The target is a ferritin-like domain-containing protein from Acidobacteriota.

Target sequence: MSQQPAESAESLNTLLRAELAAVVAYQRALRSLDGRLDDDSEQVVGFAAGHQQSVAALQGCIRTLGGVPAARPGTPWSSFILLRDELSVQQLLDAEECGLADYEASLPSFDGEVRELVELELIPRQRQHVTALSRILIDICGV

Starting nanobody, numbered sequentially along the chain: QVQLVESGGGLVQPGRSLRLSCAASGYTFRIPSMAWYRQAPGKQRELVASIYSYAPTIYADSVKGRFTISRDNGKNTVYLQMNSLKPEDTAVYYCNVNGSDYWGQGTQVTVSS

A model of the two together, with the target as the first chain:
Amino acid sequence: MSQQPAESAESLNTLLRAELAAVVAYQRALRSLDGRLDDDSEQVVGFAAGHQQSVAALQGCIRTLGGVPAARPGTPWSSFILLRDELSVQQLLDAEECGLADYEASLPSFDGEVRELVELELIPRQRQHVTALSRILIDICGV
Amino acid sequence: QVQLVESGGGLVQPGRSLRLSCAASGYTFRIPSMAWYRQAPGKQRELVASIYSYAPTIYADSVKGRFTISRDNGKNTVYLQMNSLKPEDTAVYYCNVNGSDYWGQGTQVTVSS
């Protein structure tokens, strides 16, 4: 159950690559919302900022473990999301759910300070994004 | 799970100071990234200050130079030092695990003559 620092840094880099893809995805989503001043646009700005903060946290944690933070996006986010010029709320929600699942699947392999970062800061942030996007999607669909 | 309890609010005159405390529990190594928000009656909740593990602190423009966010991991507490208080600082102040659904119950700050 306990992890060597190099193994933890590599696992965190997988999560970091997904967060870097999320940053790009939200930059694209915000372009389609440019000029809007409604509550949904403000929430999307907040989600984008949240992913930037998760990137910073992962980068810092990886450096503390003696690893080198990944510089480029990777994972399924890159395969679908990064090829589109516009992103729907449904696509953002799907990606956020995948990201949350990845965090949750990785959590048992971490311990100590790394586990605490993931469990108490990164997962709750990701879960809030899923909840908020689900509500936005419901409002759009009228259900 | 992280639990948050705010304290230190009260009624003060303009130009005075208060220090808010956010006692945090449910972690072992360090306080998570945290923010102070405030909400005045009839207004939206707004960010006041954020403190991060790996990024610079952030302040709302309206409080820069007057408010200071800090933490003491040994006491499991995040602080908001509020100097030169103005009537427009009147609000309920909440601490929050940054970007999450984890909120305290809030503490009232009233700045009035």

All structures and binding outcomes here come from computational prediction, and none is measured.

## A55W

Problem: Which way does predicted affinity move with the binder mutation A55W, in CDR2?

Solution: Downward, so the starting design remains the parent, the best design so far. A55 only grazes target Q53, and with tryptophan there the mutant has no reliable modelled pose. The large indole may not fit at this edge of the interface.

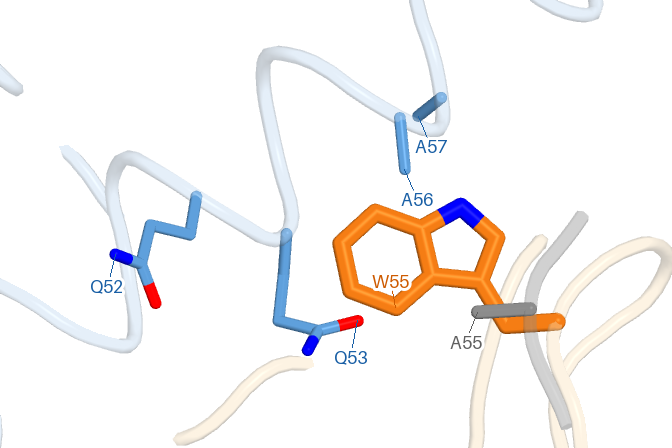
A55W on the parent's pose near target Q53 and A56, with the old side chain gray, the new one orange and target residues blue. Dashes in these pictures mark polar contacts in a single prediction; only those that persist from model to model count as bonds in the text.

## Y54K

Problem: Would Y54K, in CDR2, change how the nanobody is predicted to bind?

Solution: Yes, it would bind more weakly. The parent's Y54 lies against target A56, A57 and G60, while the mutant cannot be placed with confidence. These small residues form a flat patch that probably suits a ring better than a flexible, charged chain.

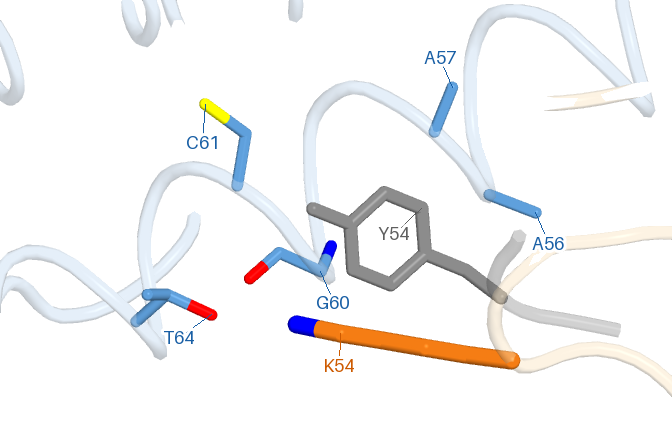
Y54K on the parent's pose, beside target A56, A57 and G60.

## Y52K

Problem: Suppose Y52K is swapped into CDR2. Is that a predicted upgrade?

Solution: No, a downgrade. Y52 rests against target Q53, and with lysine no convincing complex emerges. The mutation likely gives up a broad packing surface for a charge that neutral glutamine cannot balance.

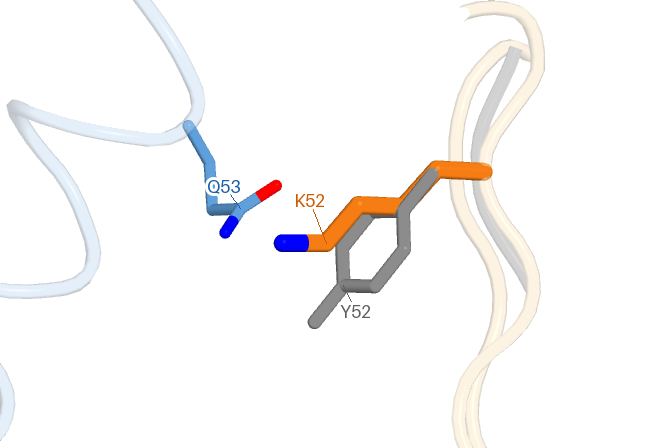
Y52K on the parent's pose, beside target Q53.

## Y54W

Problem: What is the predicted verdict on Y54W, in CDR2?

Solution: Detrimental. Tyrosine's fit against target A56, A57 and G60 gives way to an uncertain pose. Since lysine and tryptophan both lose here, the site seems to depend on tyrosine's particular size and shape, and aromatic character alone is not enough.

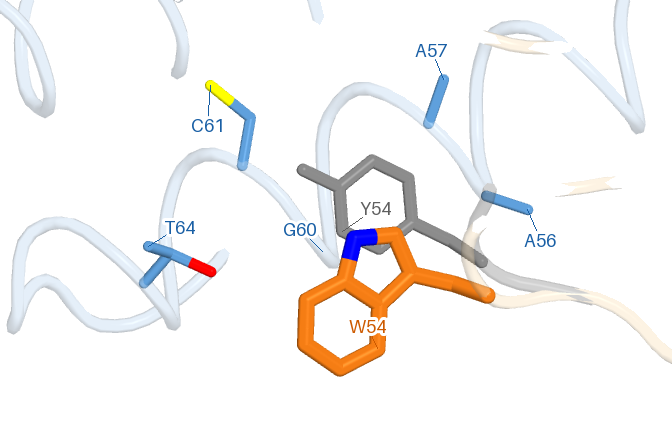
Y54W on the parent's pose, beside target A56, A57 and G60.

## A55N

Problem: If A55N is introduced in CDR2, what happens to predicted binding?

Solution: It increases, and this mutant becomes the parent. Position 55 itself merely trades a glancing contact with target Q53 for one with A56. Elsewhere, however, binder N98 now packs against target Q53 and hydrogen-bonds to it. The benefit may therefore be indirect, through a small adjustment in how the loops sit.

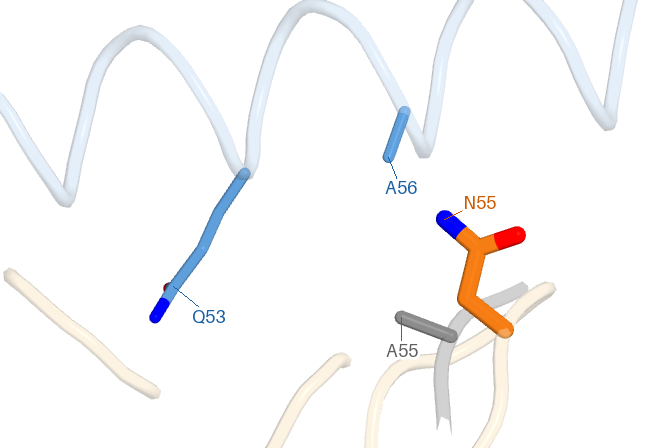
A55N with target Q53 and A56.

## Y102F

Problem: In which direction does Y102F, in CDR3, move predicted affinity?

Solution: Neither; it stays about level, and the parent is kept. Phenylalanine leans on target P124 just as tyrosine does. Aromatic rings pack well against proline, and the hydroxyl appears to add little.

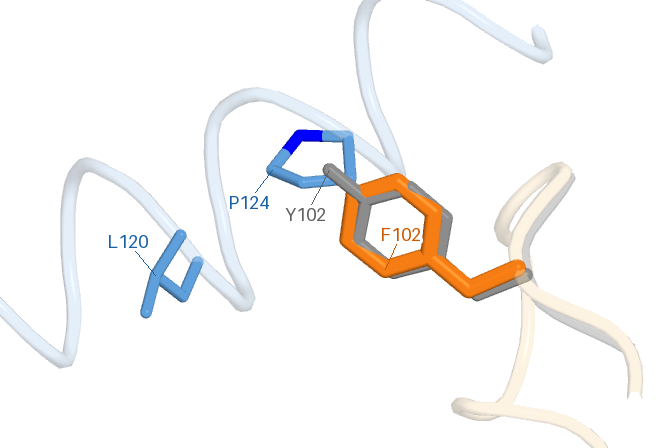
Y102F with target L120 and P124.

## S100N

Problem: Is the CDR3 mutant S100N predicted to bind any differently from the parent?

Solution: Yes, far more weakly. S100 sits against target P124, and the asparagine mutant has no dependable pose. Both side chains are polar, so the larger amide may be crowding a spot that serine just fits.

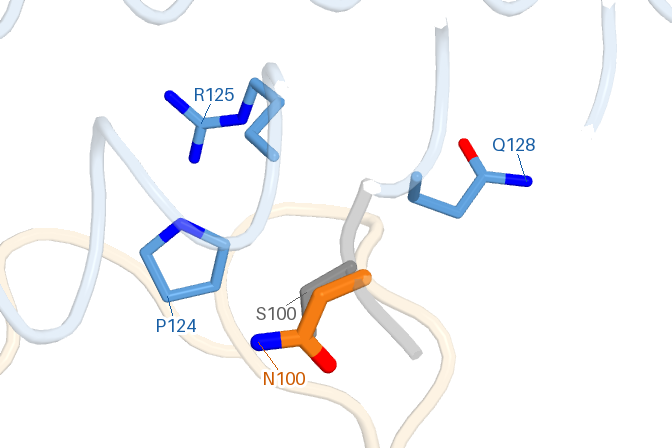
S100N on the parent's pose, beside target P124, R125 and Q128.

## N55V

Problem: Suppose CDR2 takes N55V. Is that an upgrade in predicted binding?

Solution: No, a steep downgrade. N55 only brushes target A56, so lost contact hardly explains why the mutant's placement becomes uncertain. Asparagine outperforms alanine, tryptophan and valine here, perhaps because it readily adopts turn conformations that bulky or branched residues resist.

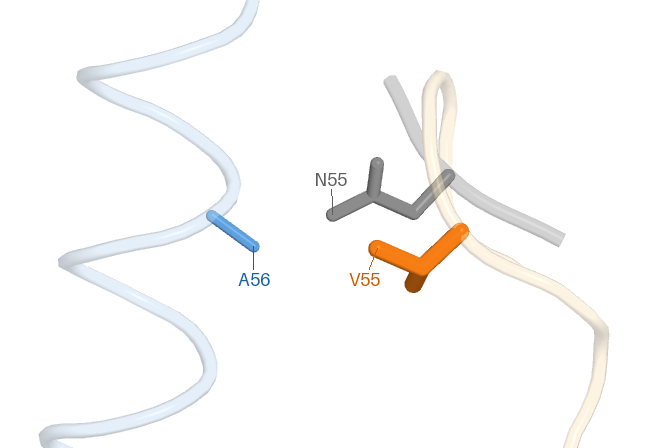
N55V on the parent's pose, beside target A56.

## Y27H

Problem: What verdict does the prediction give on Y27H, in CDR1?

Solution: Strongly detrimental. In the parent, Y27 packs against target E116 and L120 and hydrogen-bonds to the L120 backbone. The mutant settles into no clear pose. Histidine is shorter and more polar, and probably cannot both cover the leucine and reach its backbone.

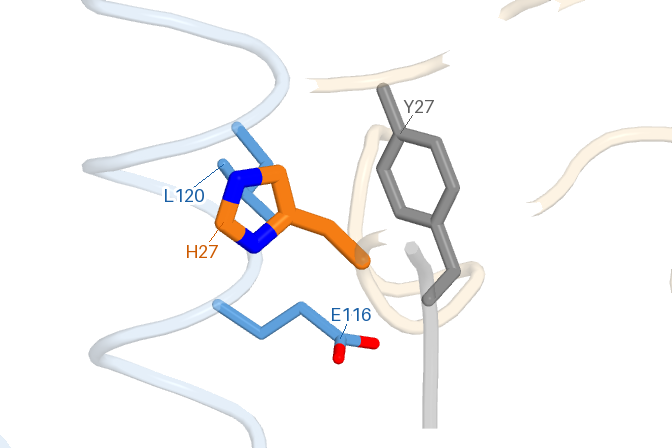
Y27H on the parent's pose, beside target E116 and L120.

## N98K

Problem: What happens to predicted binding when CDR3 carries N98K?

Solution: It falls sharply. N98 packs against and hydrogen-bonds to target Q53, while its backbone bonds to target R125. With lysine, no trustworthy complex is found. A long, positive side chain plausibly disrupts the fit at Q53 and is repelled by the arginine.

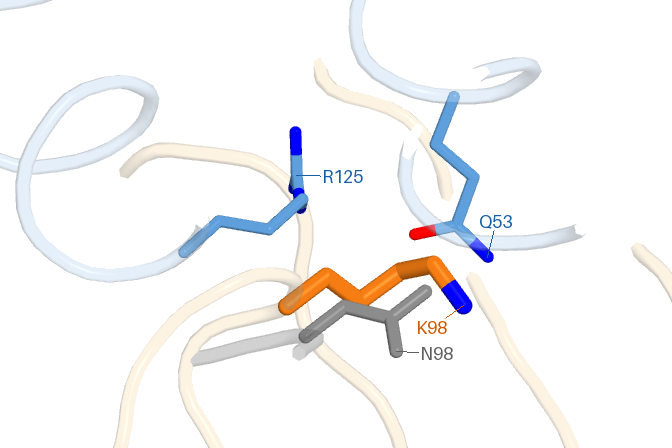
N98K on the parent's pose, beside target Q53 and R125.

## Y102D

Problem: Where does predicted affinity go with Y102D, in CDR3?

Solution: Far downward. The parent's ring rests on target P124, whereas the aspartate mutant lacks a reliable pose. Given that phenylalanine is tolerated, this position seems to need a nonpolar face, which a small carboxylate cannot supply.

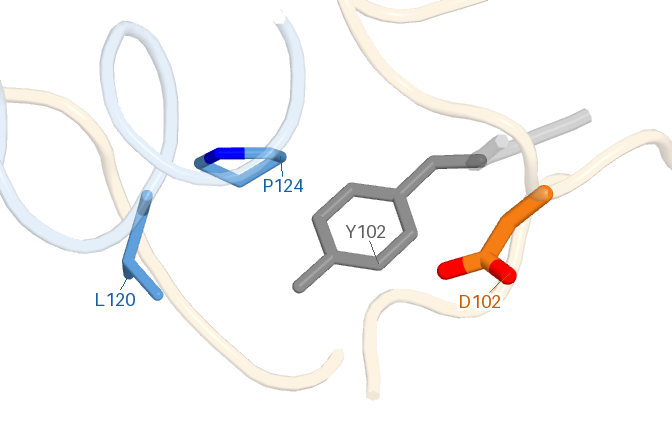
Y102D on the parent's pose, beside target L120 and P124.

## F29Y

Problem: Would F29Y, in CDR1, alter predicted binding?

Solution: Yes, it would be much weaker. F29 nestles against target G112, E113 and E116, and its backbone hydrogen-bonds to E116. Adding just a hydroxyl leaves the pose unresolved. There may be no room or partner for that group, though the contacts do not settle the cause.

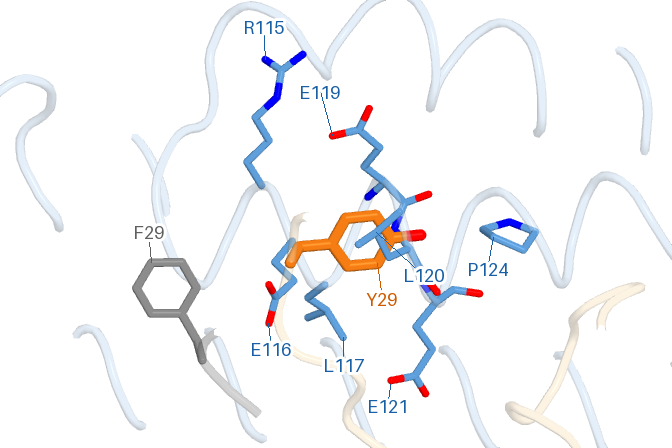
F29Y on the parent's pose, near target E116, L117 and L120.

## F29D

Problem: Suppose F29D goes into CDR1. Does the prediction count it as an upgrade?

Solution: No, as a major downgrade, with no credible pose. Aspartate removes the ring that packs against target G112, E113 and E116 and brings negative charge toward the glutamates, which probably repel it. Together with the tyrosine result, this suggests the parent needs a wholly nonpolar ring here.

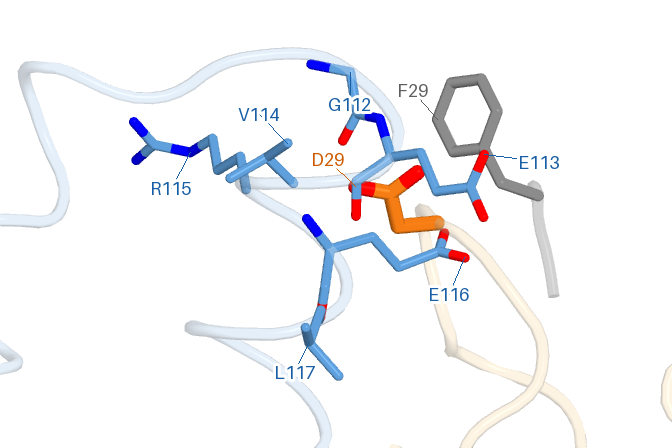
F29D on the parent's pose, beside target G112, E113 and E116.

## Y27W

Problem: And the computed verdict on Y27W, in CDR1?

Solution: Detrimental, though less so than histidine. The mutant's placement is again doubtful. Tryptophan could retain some of tyrosine's packing surface for target E116 and L120, but like histidine it lacks the hydroxyl that likely reaches the L120 backbone.

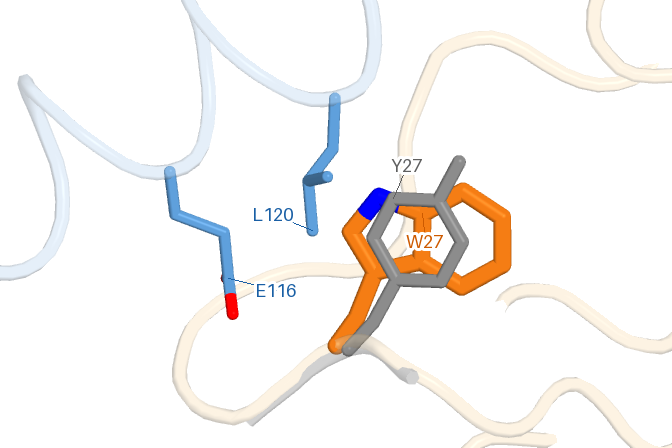
Y27W with target E116 and L120.

## S33Y

Problem: If S33Y is made in CDR1, what becomes of predicted binding?

Solution: It drops a long way. The parent's S33 hydrogen-bonds to target E121 through both backbone and side chain, and the mutant cannot be confidently positioned. Tyrosine also has a hydroxyl, but carries it much farther out, on a ring that probably crowds this close pairing.

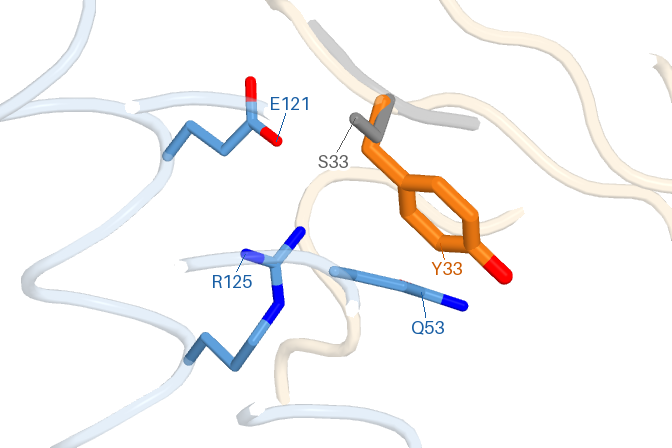
S33Y on the parent's pose, beside target Q53, E121 and R125.

## P32H

Problem: Which way does P32H, in CDR1, send predicted affinity?

Solution: Upward, making this mutant the parent. P32 simply packs against target E121. H32 hydrogen-bonds to target E116 and E121 and packs against both, as well as L117 and L120. An imidazole offers hydrogen bonding and a flat face, which likely suits this mix of acids and leucines.

The pose also shifts. Binder T28 gains a side-chain hydrogen bond to target E116, binder I31 meets target E113, and binder S50 bonds to target Q53. Meanwhile, binder Y27 loses its packing on E116 and its bond to the L120 backbone, and binder F29 leaves target G112.

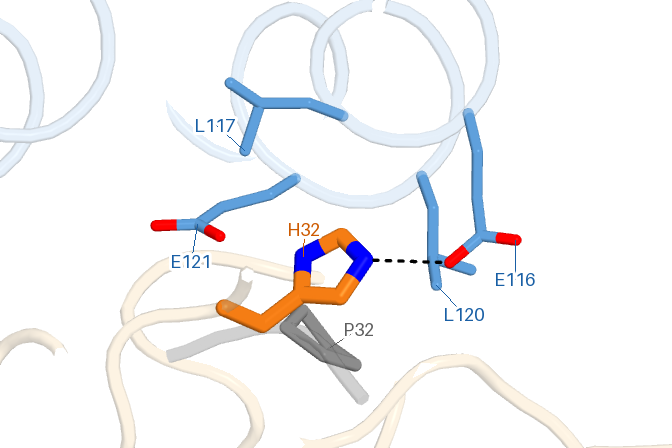
P32H with target E116, L117, L120 and E121.

## N98H

Problem: Would N98H, in CDR3, make any difference to predicted binding?

Solution: Yes, it would be far stronger, and the mutation is kept. In the shifted parent, N98 contributes only its backbone hydrogen bond to target R125. H98 retains that bond and adds packing against target A49 and Q53. Binder V97 also meets target E121, and framework residues Q44 and R45 engage target Q43. A compact, largely neutral ring may fill this space without lysine's charge penalty, although lysine was tried in an earlier parent.

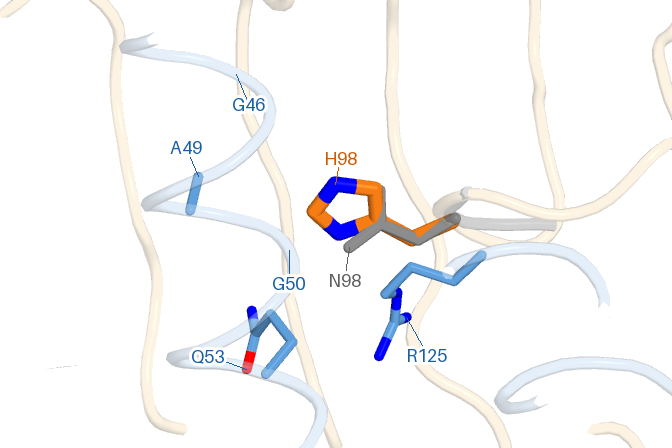
N98H with target A49, Q53 and R125.

## What the target wants

The best design overall carries P32H, A55N and N98H. It has a confidently modelled interface and is predicted to bind far better than the starting nanobody.

Final sequence: QVQLVESGGGLVQPGRSLRLSCAASGYTFRIHSMAWYRQAPGKQRELVASIYSYNPTIYADSVKGRFTISRDNGKNTVYLQMNSLKPEDTAVYYCNVHGSDYWGQGTQVTVSS

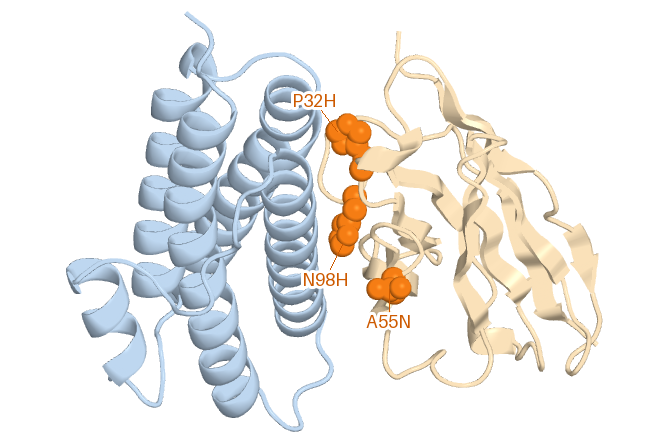
The final complex, with the target pale blue, the binder pale orange and side chains that differ from the start as orange spheres.

The predictions favor a CDR1 that pairs hydrogen bonding with packing along the target's acidic, leucine-bearing helix. Binder H32 spans target E116 to E121, with small hydroxyl residues nearby: T28 bonds to E116 and S33 to E121. Binder R30 forms a salt bridge with target E113, while binder I31, V97 and Y102 cover the leucines L117 and L120.

They also favor a compact ring at binder position 98, against target A49 and Q53, with the backbone of H98 and G99 holding target R125. Binder S50, Y52, P56 and I58 cover the target's A49 to A57 stretch, and asparagine is preferred at 55, apparently for an indirect reason. The framework reaches target D39 and Q43, though binder E46 lies near the like-charged target E42, a possible weakness left untested.

The predictions disfavor lysine at binder positions 52, 54 and 98, aspartate at 29 and 102, the larger residues tried at 33 and 100, and tryptophan or valine at 55. Earlier parents also prefer their original Y27, F29 and Y54 to other rings. Those residues and S100 are not among the final contacts, so their lessons may belong to the earlier pose.